Minibinder variants against a PaaI family thioesterase

The starting design was a 65-residue, three-helix minibinder that laid its first helix against a PaaI family thioesterase from the Terrabacteria group. All structures and binding outcomes here were computed, not measured.

Target: MTATTDISGLDVLRAVSEGVVEMPPAAVLLGWKALDLQPGRARVQYTARPDFCNPHGAIQGGFLAAMLDDAMGPALFTTLPADQFAPTIEMKVNFVRPARPGPIIAEGTLVHKTSSIAFLEGKLTTIDGDLIATATATARIFDPGASANGHSR

Starting design: MKLTKYQQSKRLVVEAVRIHRAAKAAGTPEAMREARKALRVIERKLVKLFSNPKAVKEKFKELMQ

Here is the predicted structure of the unmutated complex.
Amino acid sequence: MTATTDISGLDVLRAVSEGVVEMPPAAVLLGWKALDLQPGRARVQYTARPDFCNPHGAIQGGFLAAMLDDAMGPALFTTLPADQFAPTIEMKVNFVRPARPGPIIAEGTLVHKTSSIAFLEGKLTTIDGDLIATATATARIFDPGASANGHSR
Amino acid sequence: MKLTKYQQSKRLVVEAVRIHRAAKAAGTPEAMREARKALRVIERKLVKLFSNPKAVKEKFKELMQ
Repeated sequence: MTATTDISGLDVLRAVSEGVVEMPPAAVLLGWKALDLQPGRARVQYTARPDFCNPHGAIQGGFLAAMLDDAMGPALFTTLPADQFAPTIEMKVNFVRPARPGPIIAEGTLVHKTSSIAFLEGKLTTIDGDLIATATATARIFDPGASANGHSR
Repeated sequence: MKLTKYQQSKRLVVEAVRIHRAAKAAGTPEAMREARKALRVIERKLVKLFSNPKAVKEKFKELMQ
């Protein structure tokens, strides 16, 4: 069956969610918890800590941007082989509503990809569905089999 | 180059999933026995990466069902 030869990023993310792959430290800090993982789409809950707050009790935008980046990356990775590298090149965030400590829902979506570039969208909402922030991003997709003879990065 | 714990655990789990899926696809008792031998080796390496080996063993077994 082709599934045995196509070990995907979705398989890896599932294994992280189940605790058999070590969760990266940034995901631990953000309180990453997968709610729904599908090819090209990731729905994630984060837990914003009081430590993330500015003096007025609102979550600083940098942490919200980290949640968006962390949610959009998996949306792409679910569609890639487990060993393919696809870093974010650019991200733009619009901060719509202040956020408070507690659960924040992120949704990352793969809008389109070519062999070398992916276009992503993301959003953050409160548990009640109120919009906190939106984002777009571009990721570079590196060839997993790039030869030493000509296509080094 | 020193791999991170994420990278090490990812490599082990990717290998395990590949072995498990191949054995299930073959569907024979012999394929299943050989897979279980290999998966035990991987499990041993995997649990060394975590501070709670019992929890990791439990989750790994669930994943390989």

Binder K5, Y6, S9, V13 and F50 gathered around the target loop running from V20 to P24, while binder K10 reached target V12 and A82. Farther along helix 1, binder V14, V17 and R18 covered target I7, and binder R21 paired with target D11. Each round changed the reference, meaning the best design so far. Changes always refer to the binder, and the residues they touched belong to the target.

Round 1. Y6I, R21M and K59N came together. Y6 had rested on target V21, E22 and P24, R21 had touched T4 and formed a salt bridge with D11, and K59 had grazed E18 and V20. I'd call the set a heavy loser for predicted binding. No reliable pose emerged. Losing the ring or the salt bridge may have mattered, but their effects could not be separated.

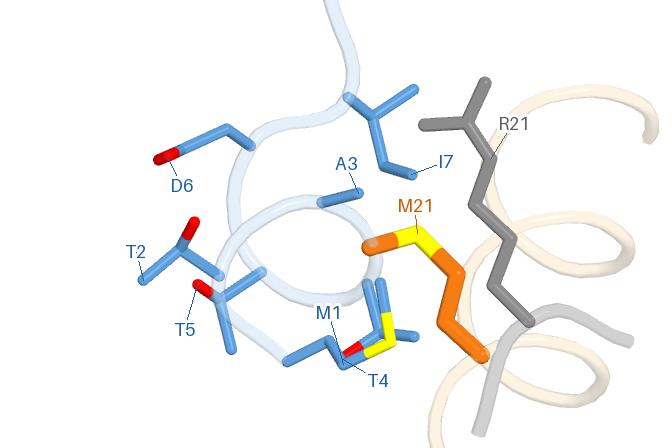
R21M overlaid on the earlier pose near target T4, D6 and I7, with the old side chain gray, the new one orange and target residues blue. The close-ups each come from a single predicted structure, whose polar contacts are dashed; a bond that most other predictions lack is treated as absent in the text.

Round 2. Y6M replaced the ring lying on target V21, E22 and P24, and L46M altered a helix 2 residue at the edge of target V20. This form was predicted to grip far less tightly and could not be placed with confidence. As in round 1, Y6 was gone, hinting that its broad ring suited the loop.

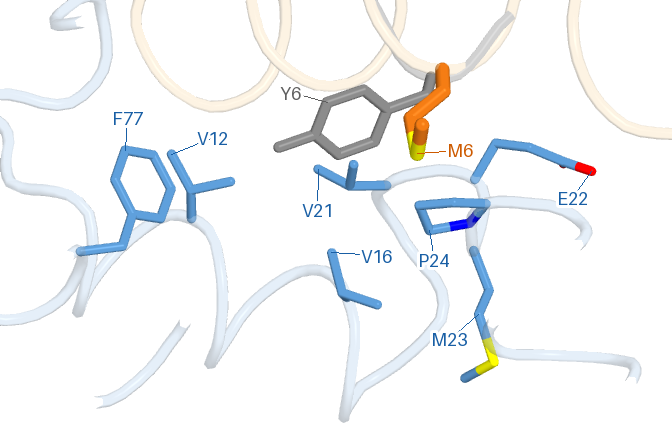
Y6M overlaid on the earlier pose near target V21, E22 and P24.

Round 3. R21H replaced the partner of target D11, while K59S and L63V shortened helix 3 residues that skimmed target E18 and V20. The changes badly hurt predicted binding and left the pose uncertain. Histidine, shorter and mostly uncharged, was plausibly a poor substitute in a salt bridge, though it was not tested alone.

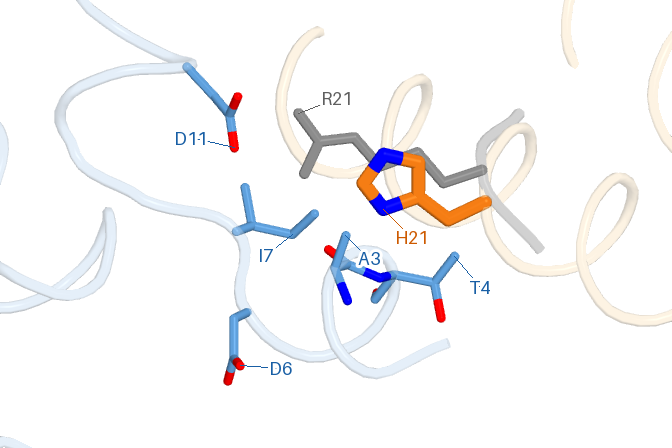
R21H overlaid on the earlier pose near target T4, I7 and D11.

Round 4. V13F enlarged a helix 1 residue that sat against target V20 and V21. So changed, the binder was expected to bind far more strongly, and it became the reference. The ring kept both contacts and reached target I7 and A15, while binder S9 settled against target E22. It probably filled more of the nonpolar surface between I7 and the loop.

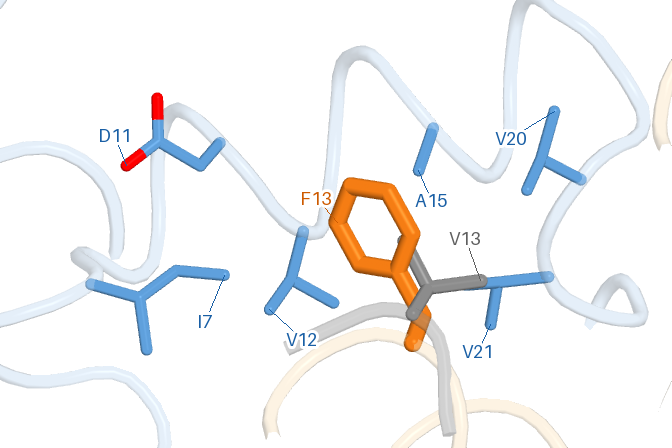
V13F among target I7, A15, V20 and V21.

Round 5. V17L lengthened a side chain on target I7, and A38V altered a helix 2 position with no lasting target contact. I'd call the pair a predicted winner, and both were carried forward. L17 also reached target D11, and binder R21 gained a contact with I7 as binder F13 lost one. Leucine's reach was the likelier cause, but A38V could have contributed.

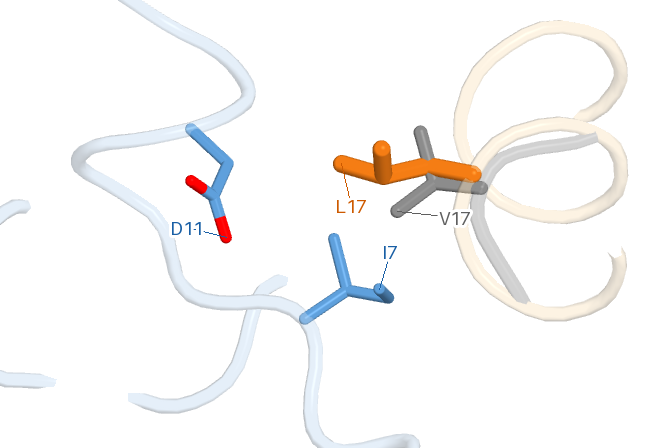
V17L beside target I7 and D11.

Round 6. A25G removed a helix 1 methyl group that had no regular contact with the target. This form gripped about as tightly in the predictions and was not kept. G25 likewise had no steady partner, which probably explained the tolerance, although a few helix 3 contacts shifted.

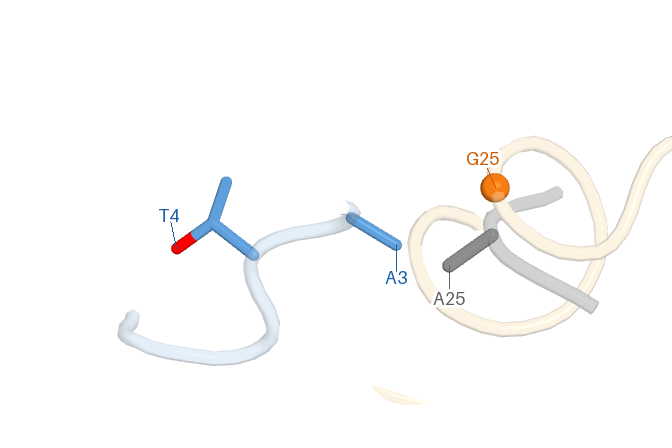
A25G near target A3 and T4.

Round 7. F13H exchanged the ring lying on target A15, V20 and V21 for a polar one. The change greatly hurt predicted binding. Histidine touched the same residues, though binder S9 no longer leaned on target E22. The likely cost was burying polar nitrogens against side chains that could offer them no hydrogen bonds.

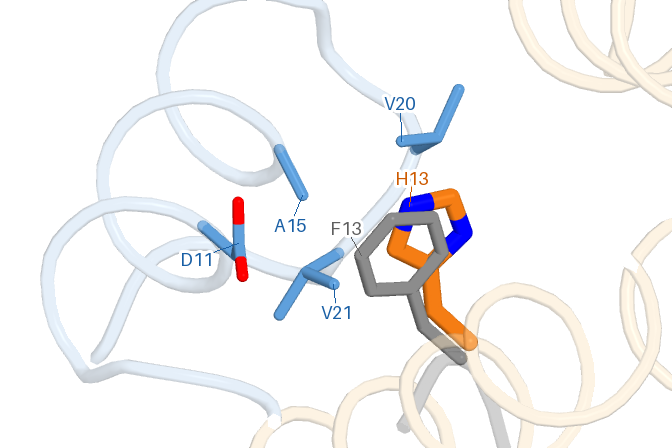
F13H against target A15, V20 and V21.

Round 8. V56Y put a large ring on helix 3, where valine had only brushed target G19 and V20. With this change, the binder was expected to bind less strongly. Y56 lay on V20 and hydrogen-bonded to its backbone, but binder F50 and A55 left G19, and binder K59 traded its salt bridge with target E18 for a backbone hydrogen bond. The added bulk apparently displaced useful neighbours.

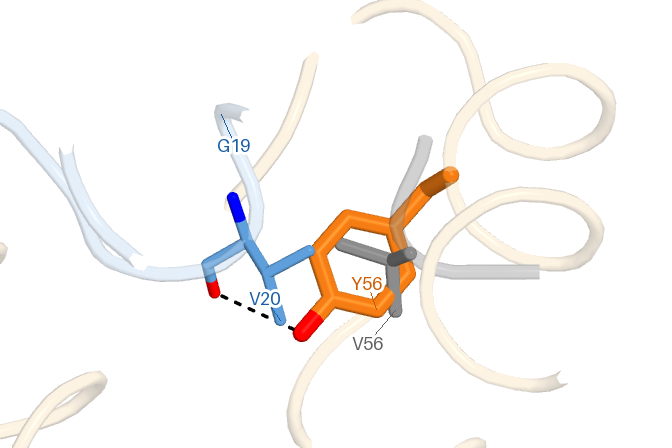
V56Y beside target G19 and V20.

Round 9. F13V, F50V and K54E were combined. F13 had covered target A15, V20 and V21, loop residue F50 had lain along target G19 to E22, and K54 had no steady partner. I'd call the combination a winner for predicted binding, and it became the reference. V13 gave up A15 and V50 made only glancing contact, but binder S51 now hydrogen-bonded to target E22 through both backbone and side chain. A smaller residue 50 may have let the binder loop settle. Since phenylalanine had far outdone valine in round 4, the gain may have come despite F13V.

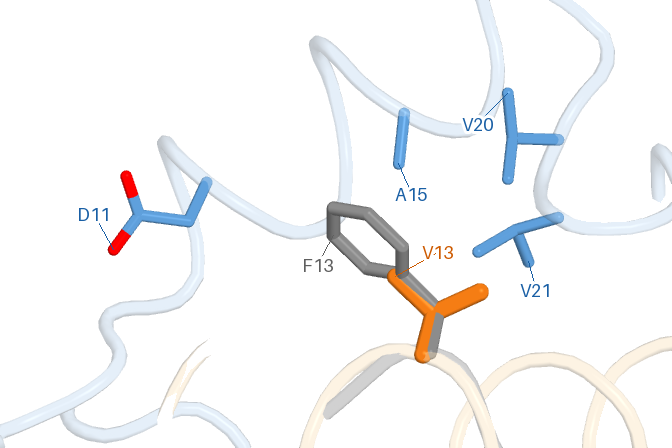
F13V near target A15, V20 and V21.

Round 10. K10M, L17K and A55R came together. K10 had touched target V12 and hydrogen-bonded to the A82 backbone, L17 had rested on I7, and A55 on G19. This form was modelled as gripping far less tightly. M10 kept V12 but lost the hydrogen bond, and K17 brought a charge next to nonpolar I7. Either could have outweighed the new salt bridge from R55 to target E18.

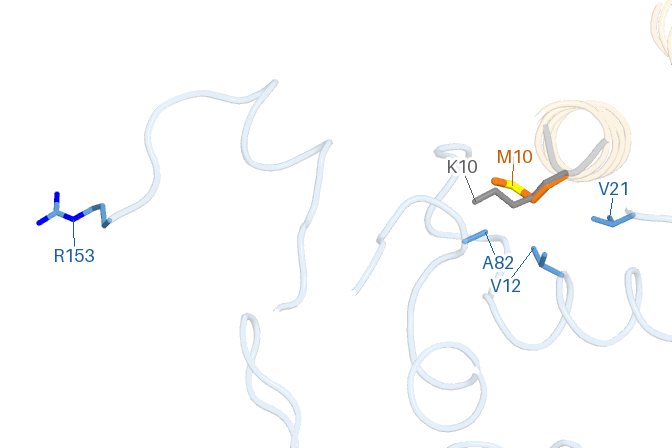
K10M near target V12 and A82.

Round 11. S9V replaced a serine that nestled against target V21 and hydrogen-bonded to the E22 backbone. The change sharply hurt computed binding. Valine kept V21 but could not make the bond, and binder V13 and V56 slipped off target V20. The hydroxyl probably held the target loop in register.

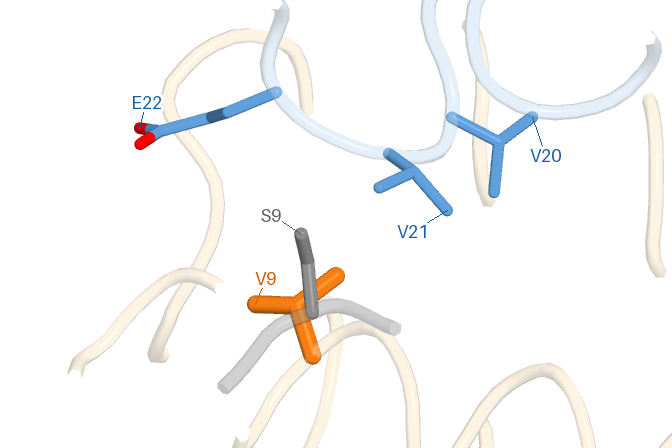
S9V beside target V20, V21 and E22.

Round 12. K10L replaced the lysine touching target V12 and A82, and R18M replaced an arginine lying on I7. Changed this way, the binder was predicted to bind far less strongly. M18 added target A3 and T4, while L10 held only V12. The A82 hydrogen bond was missing again, making it a likely factor, though not an isolated one.

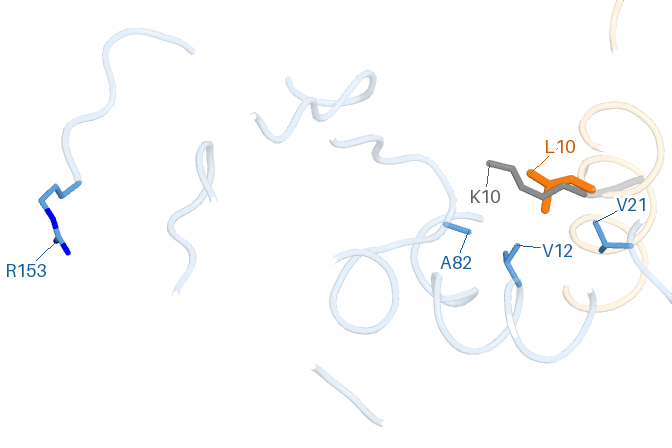
K10L near target V12 and A82.

Round 13. S9A removed just the hydroxyl that bonded to the backbone of target E22. I'd call it a loser for predicted binding, by a wide margin. Alanine still touched target V21 and was too small to crowd the site, so the lost hydrogen bond best explained both this result and round 11.

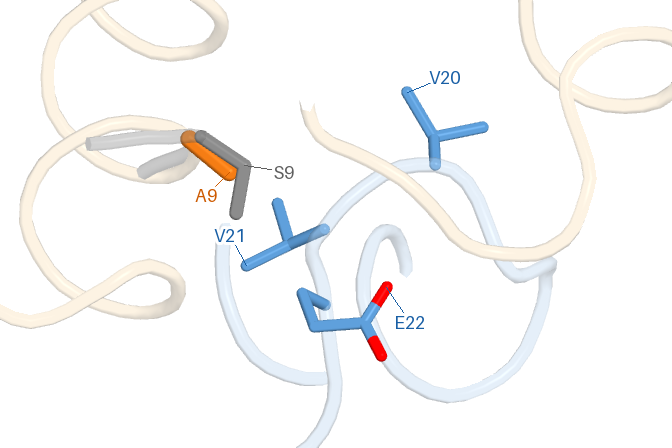
S9A beside target V20, V21 and E22.

Round 14. S9R, V14D and R21N spanned helix 1. S9 had held target V21 and E22, V14 had touched I7, and R21 had engaged I7, D11 and the D6 backbone. This form was expected to grip far less tightly, and it had no dependable pose. Replacing the serine, setting an acid beside I7 and removing the partner of D11 were all plausible causes.

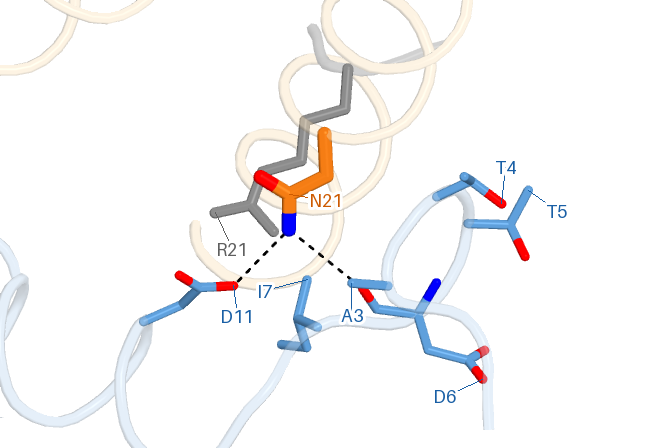
R21N near target D6, I7 and D11.

Round 15. V50S, A55K and K59F were combined. V50 had skimmed the target loop, A55 had touched G19, and K59 had lain on V20 while pairing with E18. The changes were roughly neutral for predicted binding and were not kept. F59 retained V20 without the salt bridge, and S50 and K55 made only faint contact. A new hydrogen bond from binder N52 to the target G19 backbone may have compensated.

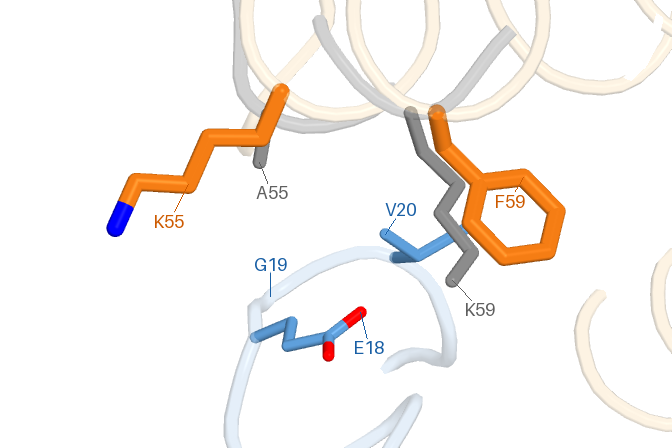
A55K and K59F near target E18, G19 and V20.

Round 16. K5R swapped the lysine resting on target E22 for arginine. With it, the binder was expected to bind about as strongly, and the reference stood. R5 made the same contact, suggesting that either long, positive side chain suited this acidic neighbour.

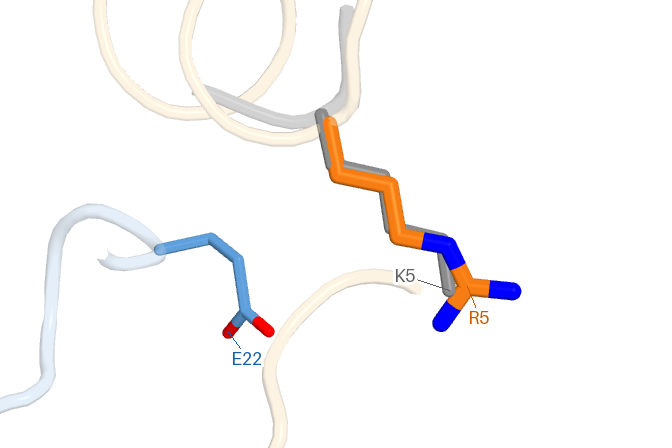
K5R beside target E22.

Round 17. S9I and R21I replaced the serine bonded to target E22 and the arginine bonded to target D6 and D11. I'd call the pair a severe loser in the predictions. I9 pressed on V21 and E22 without a hydrogen bond, and I21 scarcely reached T4 and I7. Nonpolar contact seemingly could not replace the polar links.

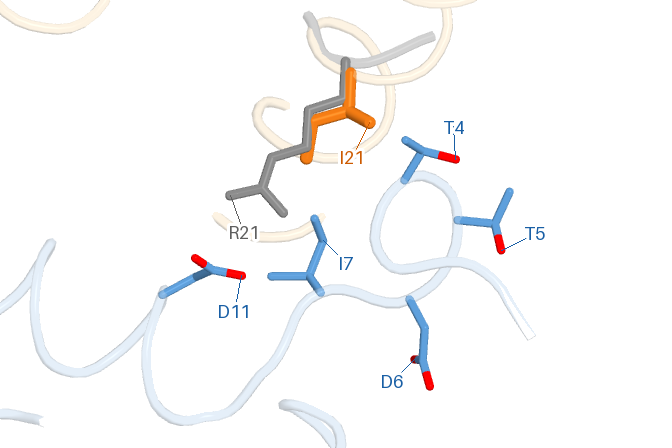
R21I near target T4, D6, I7 and D11.

Round 18. K2A altered a residue with no persistent target contact, and A55K lengthened the one on target G19. This form was predicted to grip about as tightly and was not adopted. A2 stayed out of the interface and K55 still touched G19, perhaps with its charge pointing into solvent.

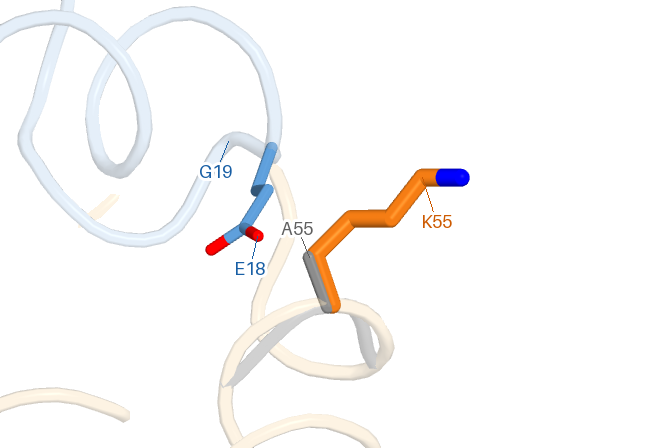
A55K beside target E18 and G19.

Round 19. K10R, A22K and F60E came together. K10 had engaged target V12 and A82, while A22 had lightly met T5, and F60 had brushed V20. The changes hurt modelled binding severely, leaving no trustworthy pose whose contacts could explain why. Arginine may have fitted poorly, or glutamate at position 60 may have disturbed the binder's own fold.

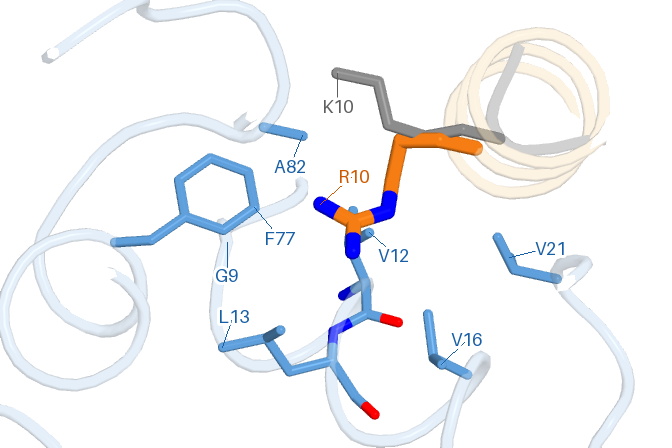
K10R overlaid on the earlier pose near target V12, F77 and A82.

The best design overall came from round 9 and was predicted to bind far better than the start. It carried V17L, A38V, F50V and K54E, with position 13 back at valine.

Final design: MKLTKYQQSKRLVVEALRIHRAAKAAGTPEAMREARKVLRVIERKLVKLVSNPEAVKEKFKELMQ

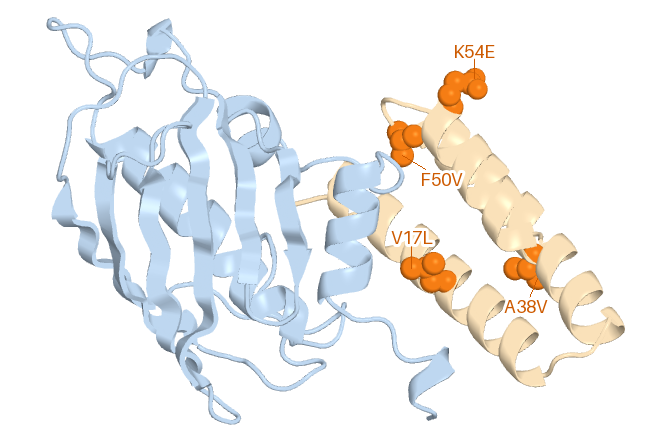
The final complex, with the target pale blue, the binder pale orange and side chains that differ from the start as orange spheres.

The predictions favored a binder that covered the target's nonpolar I7, V20 and V21 and secured that surface with polar links. The clearest need was serine at binder position 9, bonded to the target E22 backbone. They also favored keeping K10 for target A82, R21 for target D6 and D11, and the Y6 ring on target V21 and P24, although these were only ever changed alongside other residues.

Binder position 13 did best with a nonpolar side chain, phenylalanine leading in the single changes and valine serving in the best design. Binder V14, L17 and R18 covered target I7, and a smaller residue 50 accompanied hydrogen bonds from binder S51 to target E22. On helix 3, binder A55, V56 and K59 lined target E18 to V20, with some latitude at 55 and 59. The predictions argued against histidine at 13, tyrosine at 56, and trading the polar links at 9, 10 or 21 for nonpolar contact.